Client: My target is a bacterial DinB family protein. Its site mixes a histidine cluster and charged side chains with tyrosines and small residues. How can a 63-residue minibinder cover the nonpolar patches while satisfying the polar groups between them?

The target sequence: MIDAIEQNLNRGVQLLKNISEEEYRNTTIAPYYSSIGGHVRHILDVFDCVFEGLNSGNINLINRKRNLRVEQFTEEGIQYFEEIIEKLQQLNSEDFNKIVKVTDDLGLGVLTVDYTLGGILIQAHSHAIHHFASLGYIISQLGISLPDNDFGFNPTTPKQH

The starting binder: PTREEVMAGFAKVSPEDLALIYVGAPDDKREFGLTDEQYNNAVSIFDEYFERNGLTEYIEAAQ

Co-folded model of the target and the binder:
């Protein structure tokens, strides 16, 4: 489990090392006009909420850092990725069945439910996979060439020649 | 861009990845501050693309 999450997040690090600041910030791609940087910050804020709540056993998905520098600068994004990966590497798999309380706002008010630590990590990973698909789409539409054409971003992308 | 131009862009990406983007739309609406109009327009383009191309089974697989 942790190896799969870590491998996926390392793909994000490699992407950010290989794009320009202008590409990172770009918001011109329909239909959402979202930026690579926006998706990166959102992915990592969710993982950060998990780690911020580990010691207390209370994970608050509403209280996100929303550091706008992470959205604007690839070096800030890389540092944030690396911080999350380091925290993942420090996890003990024996703790994955531990119960944590997860708080979120689903549009109908604040809700707190019990998760296992492993369960909330799997959910954070699934959430990241959706955003990585958006990154792949933005990369394709901007015509960004990557040294290893798929740093994992193209395993399901149609091959176009 | 026109709806047809947006859908032409969708054709350059696998239906698996496009379905993952589509099912994440409510999260994207909240995170990027889309108005109801912007959100509904985006979703309608995805709906039209998946239906026209017979790809709606990918939506369930992405959930």
């Amino acid at each position: 489990m942790i190896d799969a999450i870590e491998q996926n997040l390392n793909r994000g690090v490699q992407l950010l090392k290989n794009i320009s600041e202008e590409e990172y910030r770009n918001t011109t791609i329909a239909p959402y006009y979202s930026s690579i940087g926006g998706h990166v910050r959102h992915i990592l804020d969710v993982f950060d909420c998990v780690f911020e709540g580990l010691n207390s056993g209370n994970i608050n998905l509403i209280n996100r850092k929303r550091n706008l520098r992470v959205e604007q600068f690839t070096e800030e994004g890389i540092q944030y990725f690396e911080e999350i990966i380091e925290k993942l590497q420090q996890l003990n798999s024996e703790d994955f069945n531990k119960i944590v309380k997860v708080t979120d706002d689903l549009g109908l008010g604040v809700l707190t439910v019990d998760y296992t630590l492993g369960g909330i990590l799997i959910q954070a990973h699934s959430h990241a996979i959706h955003h990585f698909a958006s990154l792949g789409y933005i990369i394709s539409q901007l015509g960004i060439s990557l040294p290893d054409n798929d740093f994992g971003f193209n395993p399901t992308t149609p091959k176009q020649h | 861009p026109t709806r047809e131009e947006v859908m032409a862009g969708f054709a350059k990406v696998s239906p698996e990845d496009l379905a993952l983007i589509y099912v994440g739309a409510p999260d994207d609406k909240r995170e990027f501050g889309l108005t109801d109009e912007q959100y509904n327009n985006a979703v309608s383009i995805f709906d039209e693309y998946f239906e026209r191309n017979g790809l709606t089974e990918y939506i369930e697989a992405a959930q």

Consultant: We can compare variants with the parent, meaning the best design so far. All structures and binding changes here are computed, reflecting how a prediction rates each interface, and none is measured.

Client: What does P1E+V23A+F32M do?

Consultant: It is predicted to impair binding. The binder's F32 lies against target S34, G38 and H39, whereas methionine shifts toward target Y32 and keeps only S34 of that patch. A23 scarcely reaches target H130, which valine covered, and position 1 stays peripheral. Either packing loss could be responsible.

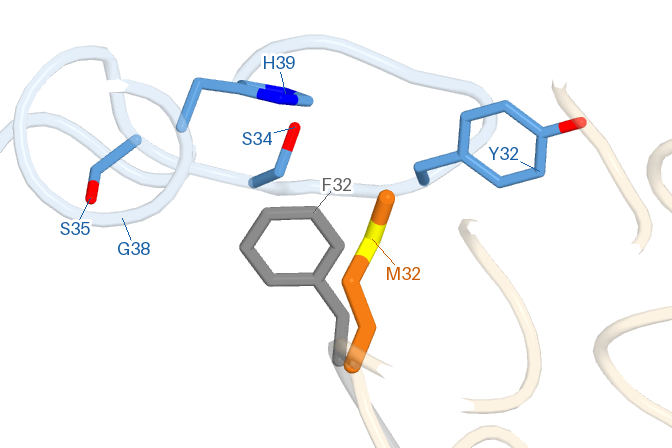
F32M near target Y32, S34, G38 and H39, with the old side chain gray, the new one orange and the target's residues blue. In every panel, a dashed line is a polar contact in that particular model; the description keeps to bonds found in a majority of the models.

Client: And G9T+I21E+E31K?

Consultant: The modelled interface deteriorates sharply. The binder's E31 forms salt bridges with target R41, R64 and R66, and lysine replaces these with a positive charge beside R64. E21 also puts a carboxylate where isoleucine met target A133 and Y137, while T9 trades a backbone hydrogen bond to target Q141 for a bond to Y137. Charge reversal is a plausible cause, though it isn't isolated.

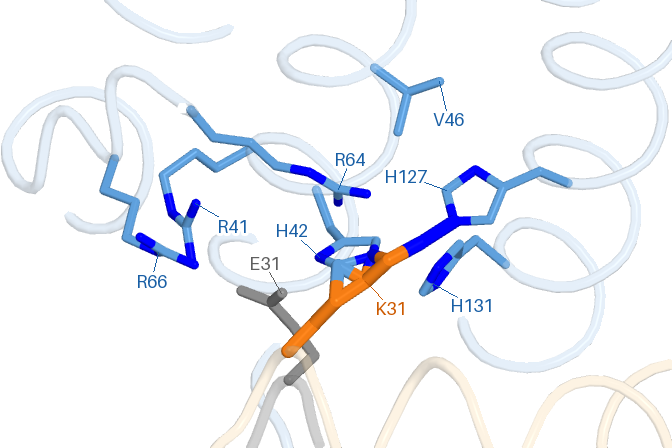
E31K with target R41, H42, R64 and R66.

Client: What about V13F+D28Y+E57P?

Consultant: This is predicted to bind better and becomes the parent. In a binder loop, F13 extends valine's contact with target Y137 to G136 and S140. In helix 2, aspartate touched only target Y32, while Y28 also reaches H39 and H131 and hydrogen bonds to S134 and the H130 backbone. P57 makes no lasting contact. The larger rings may fill space better, but neither can be credited individually.

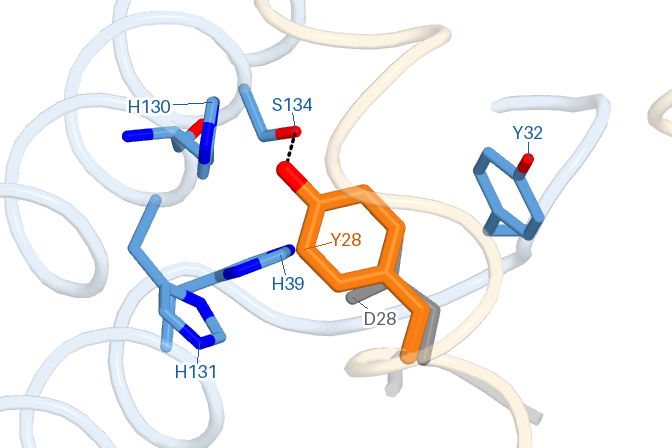
D28Y among target Y32, H39, H130, H131 and S134.

Client: S14P by itself?

Consultant: It is predicted to improve binding, so it is carried forward. Neither this parent's serine nor the proline holds a steady contact with the target, so contacts don't explain the gain. Proline might stiffen the binder loop beside F13.

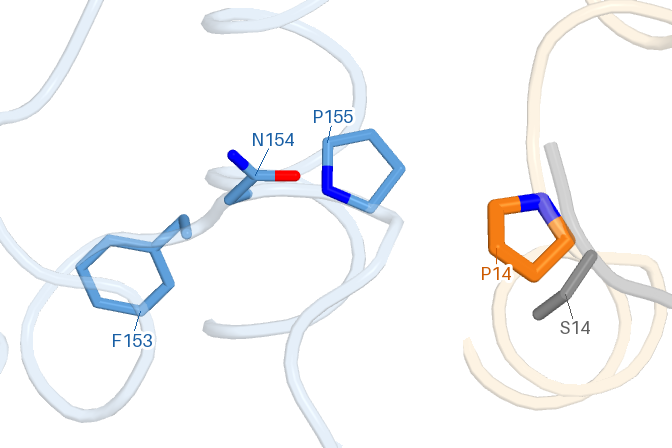
S14P near target F153, N154 and P155.

Client: How does P14A+R30N+F32Y fare?

Consultant: It comes out far behind in the prediction. N30 gives up arginine's salt bridge to target D104, and the binder's E31 loses its own to R64. Tyrosine at binder position 32 keeps most of the ring's packing and hydrogen bonds to the target H39 backbone. P14A also removes the helpful proline, so there are several suspects.

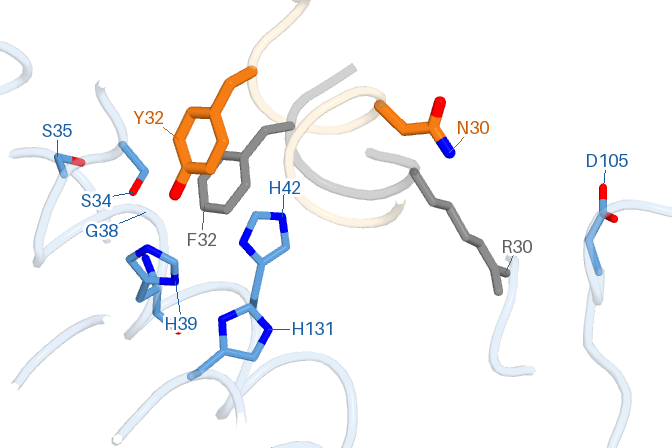
F32Y and R30N with target S34, G38, H39, H42 and D105.

Client: What happens with F13Y+F32K+I45V?

Consultant: Predicted binding is much worse. K32 abandons the target patch of S34, G38, H39 and H42, probably because a flexible, charged chain replaces a flat ring poorly. The binder's E31 also loses hydrogen bonds to the target histidines. Y13 keeps most of its packing and bonds to the target Y137 backbone, and V45 loses only a marginal touch on target P31.

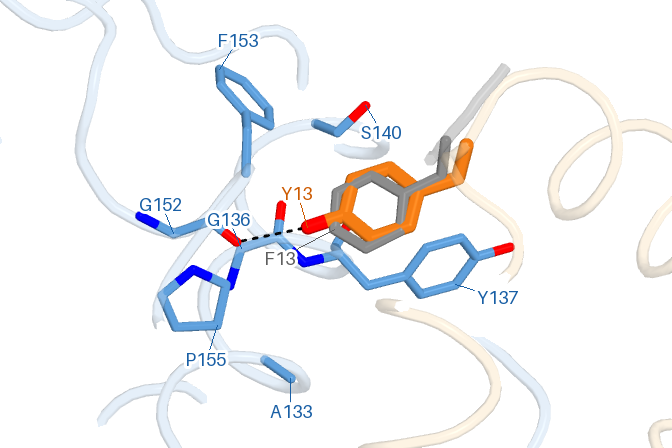
F13Y beside target G136, Y137 and S140.

Client: And I21V alone?

Consultant: The prediction is essentially unchanged, and the parent stays. Isoleucine rests on target A133, S134 and Y137. The shorter valine keeps A133 and gains packing and a backbone hydrogen bond with target Y32. Elsewhere, the binder's R30 and E31 lose salt bridges, so gains and losses may cancel.

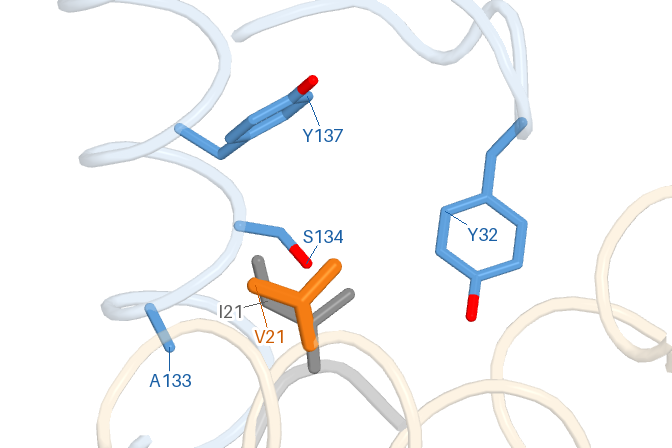
I21V among target Y32, A133, S134 and Y137.

Client: What about I21V+E51K+T56L?

Consultant: The modelled interface improves, making this the new parent. V21 makes the same move toward target Y32, this time without the loss of those salt bridges. Neither K51 nor L56 steadily touches the target. Since I21V alone is neutral, they may act indirectly through the binder's fold or charge.

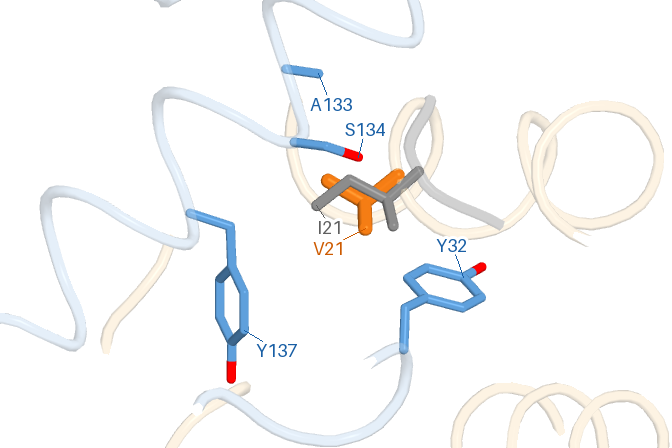
I21V with target Y32, A133, S134 and Y137.

Client: How about F10I+Y28F+F32H?

Consultant: That is predicted to impair binding severely. The binder's I10 keeps target Y137 but lets go of P31. F28 still packs but lacks tyrosine's hydrogen bonds. At binder position 32, the smaller, more polar histidine covers target S34 and G38 but no longer H39 or H42. The losses may add up.

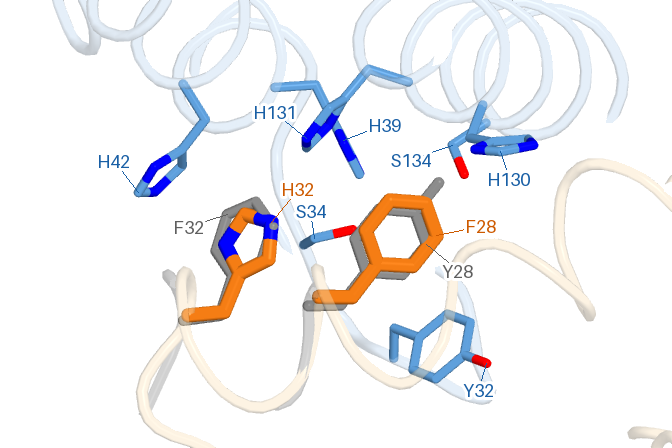
Y28F and F32H with target Y32, S34, H39, H42 and H131.

Client: And D27Y+Y28F+F46I?

Consultant: It comes out level in the prediction and isn't kept. Y27 adds target H130 to aspartate's contact with H127, while I46 keeps target P31 but loses Y32. F28 again lacks the hydrogen bonds, which suggests they are dispensable, unless Y27 compensates.

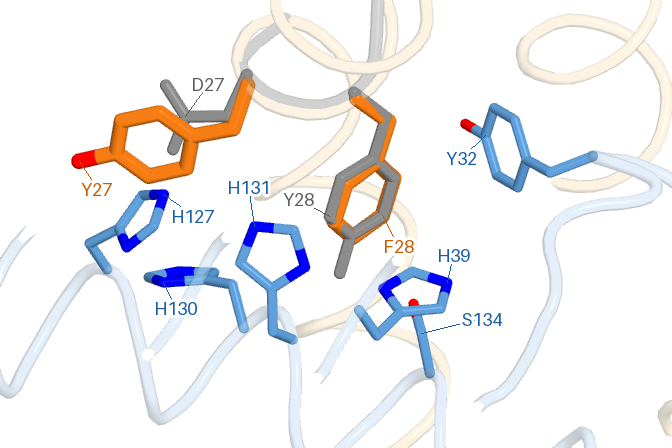
Y28F and D27Y with target Y32, H39, H127, H130 and H131.

Client: What does V21M+V23N+E31K give?

Consultant: It is predicted to bind worse. K31 retains contacts with target H42 and H127, but again turns the R64 salt bridge into a meeting of like charges. N23 loses valine's contact with target H130, and M21 trades packing on target Y32 for S134 and Y137. Repulsion would fit both E31K variants, although other mutations accompany each.

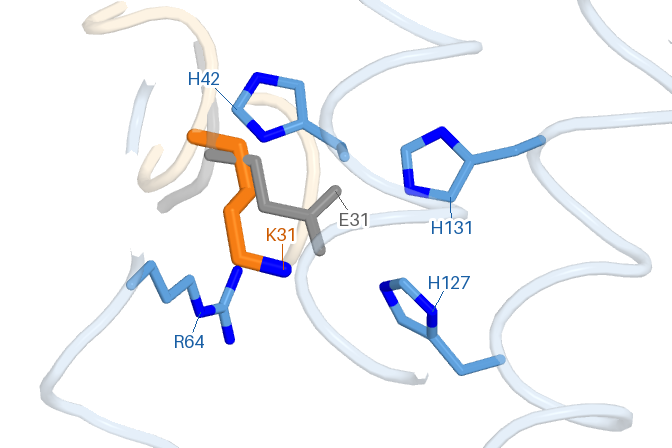
E31K with target H42, R64, H127 and H131.

Client: And F13V+D17E+R52K?

Consultant: Predicted binding hardly moves, so the parent stands. V13 gives up target G136 and S140 but keeps Y137 and reaches P155. Binder position 17 only grazes target A133 either way, and 52 stays out of contact. A ring at 13 therefore seems optional.

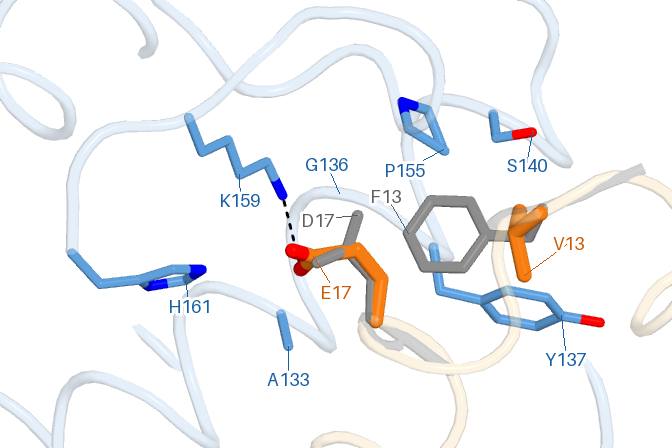
F13V and D17E near target A133, G136, Y137, S140 and P155.

Client: What about L18I+D27P+F32E?

Consultant: It falls far behind in the prediction, with no reliable binding arrangement from which to read new contacts. In the parent, L18 meets target Y137, D27 meets H127, and F32 covers the patch around G38. Proline could disturb helix 2, and glutamate may be costly to bury, but both ideas are conjecture.

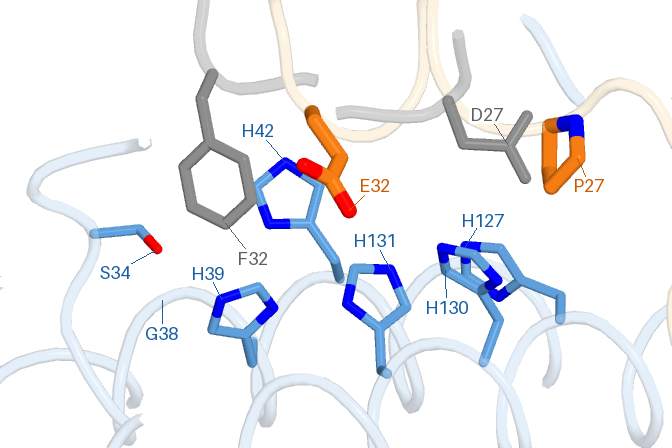
F32E and D27P with target G38, H39, H42 and H127.

Client: How does R30P+F46L+A62G do?

Consultant: The modelled interface deteriorates. P30 loses arginine's salt bridge to target D104 and its hydrogen bond to the D105 backbone. L46 keeps target P31 but loses Y32, and G62 drops a faint contact with H130. Isoleucine at 46 loses the same packing in a neutral variant, so R30P is the likelier cause.

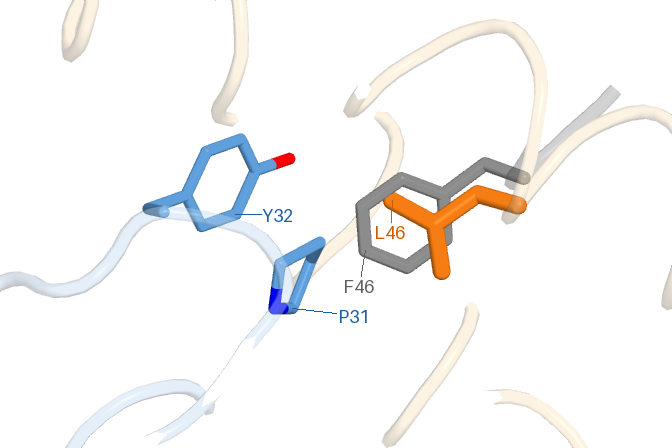
F46L beside target P31 and Y32.

Client: And F13Y+F32Y+A42T?

Consultant: It is predicted to bind far worse. Tyrosine at binder position 32 keeps target S34 and H42 but leaves G38 and H39, and the binder's L20 loses I129 and H130. Y13 retains its packing and adds a bond to the target Y137 backbone, while T42 meets target P31 and Y32 as alanine did. The extra hydroxyl at 32 may fit poorly, though it never appears alone.

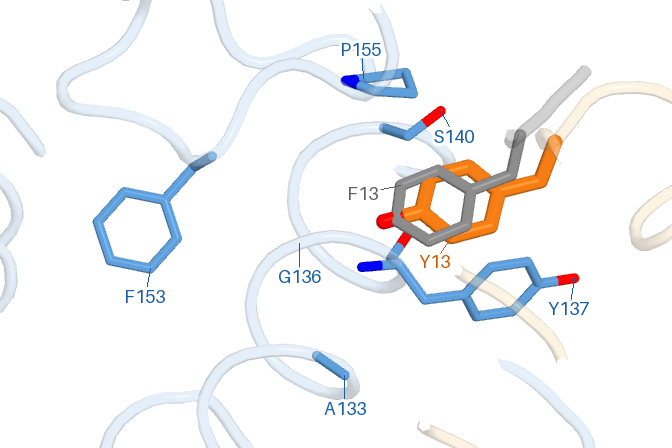
F13Y near target G136, Y137, S140 and P155.

Client: What about Y28L?

Consultant: Predicted binding stays about the same, and the parent is retained. Leucine still meets target Y32 and H39, but gives up H131, S134 and tyrosine's hydrogen bonds. Nonpolar bulk seems sufficient here.

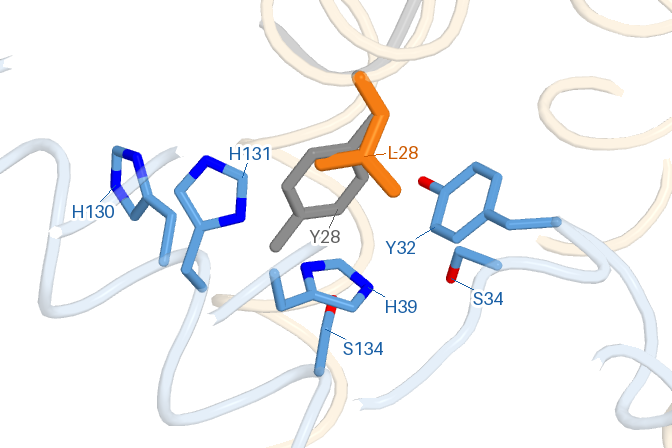
Y28L among target Y32, H39, H130, H131 and S134.

Client: Which design is best overall?

Consultant: The one carrying V13F+S14P+I21V+D28Y+E51K+T56L+E57P. It is predicted to bind far better than the start, with a confidently modelled interface.

Its sequence: PTREEVMAGFAKFPPEDLALVYVGAPDYKREFGLTDEQYNNAVSIFDEYFKRNGLLPYIEAAQ

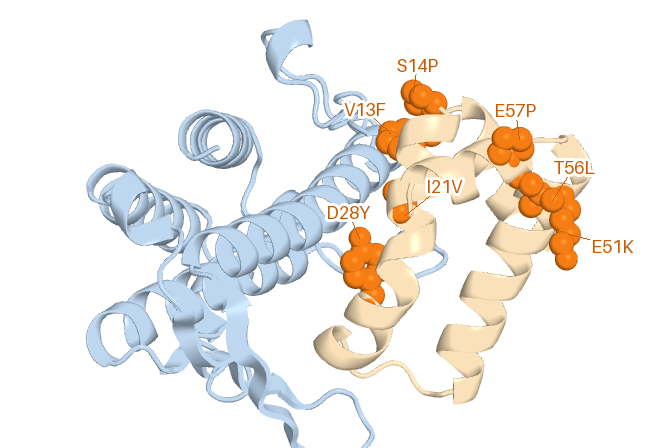
The final complex, with the target pale blue, the binder pale orange and side chains that differ from the start as orange spheres.

Client: So what does this target want from a binder?

Consultant: The predictions favor a helix 2 that combines nonpolar packing with well-placed charges. They favor phenylalanine at binder position 32, over target G38 and H39, and glutamate at 31, between target R64 and the histidines. Arginine at 30 suits target D104. Every variant replacing one of these falls behind, though always with other mutations present.

Binder position 28 accepts tyrosine, phenylalanine or leucine against target Y32 and H39. Nonpolar side chains at 10, 13, 20, 21, 23 and 46 cover the surface around target P31, Y32, H130, A133 and Y137, with some freedom of size at 13, 21 and 46. Proline is favored at 14, despite making no steady contact. The predictions argue against lysine at 31, charged or more polar replacements at 32, and probably proline at 27 or 30.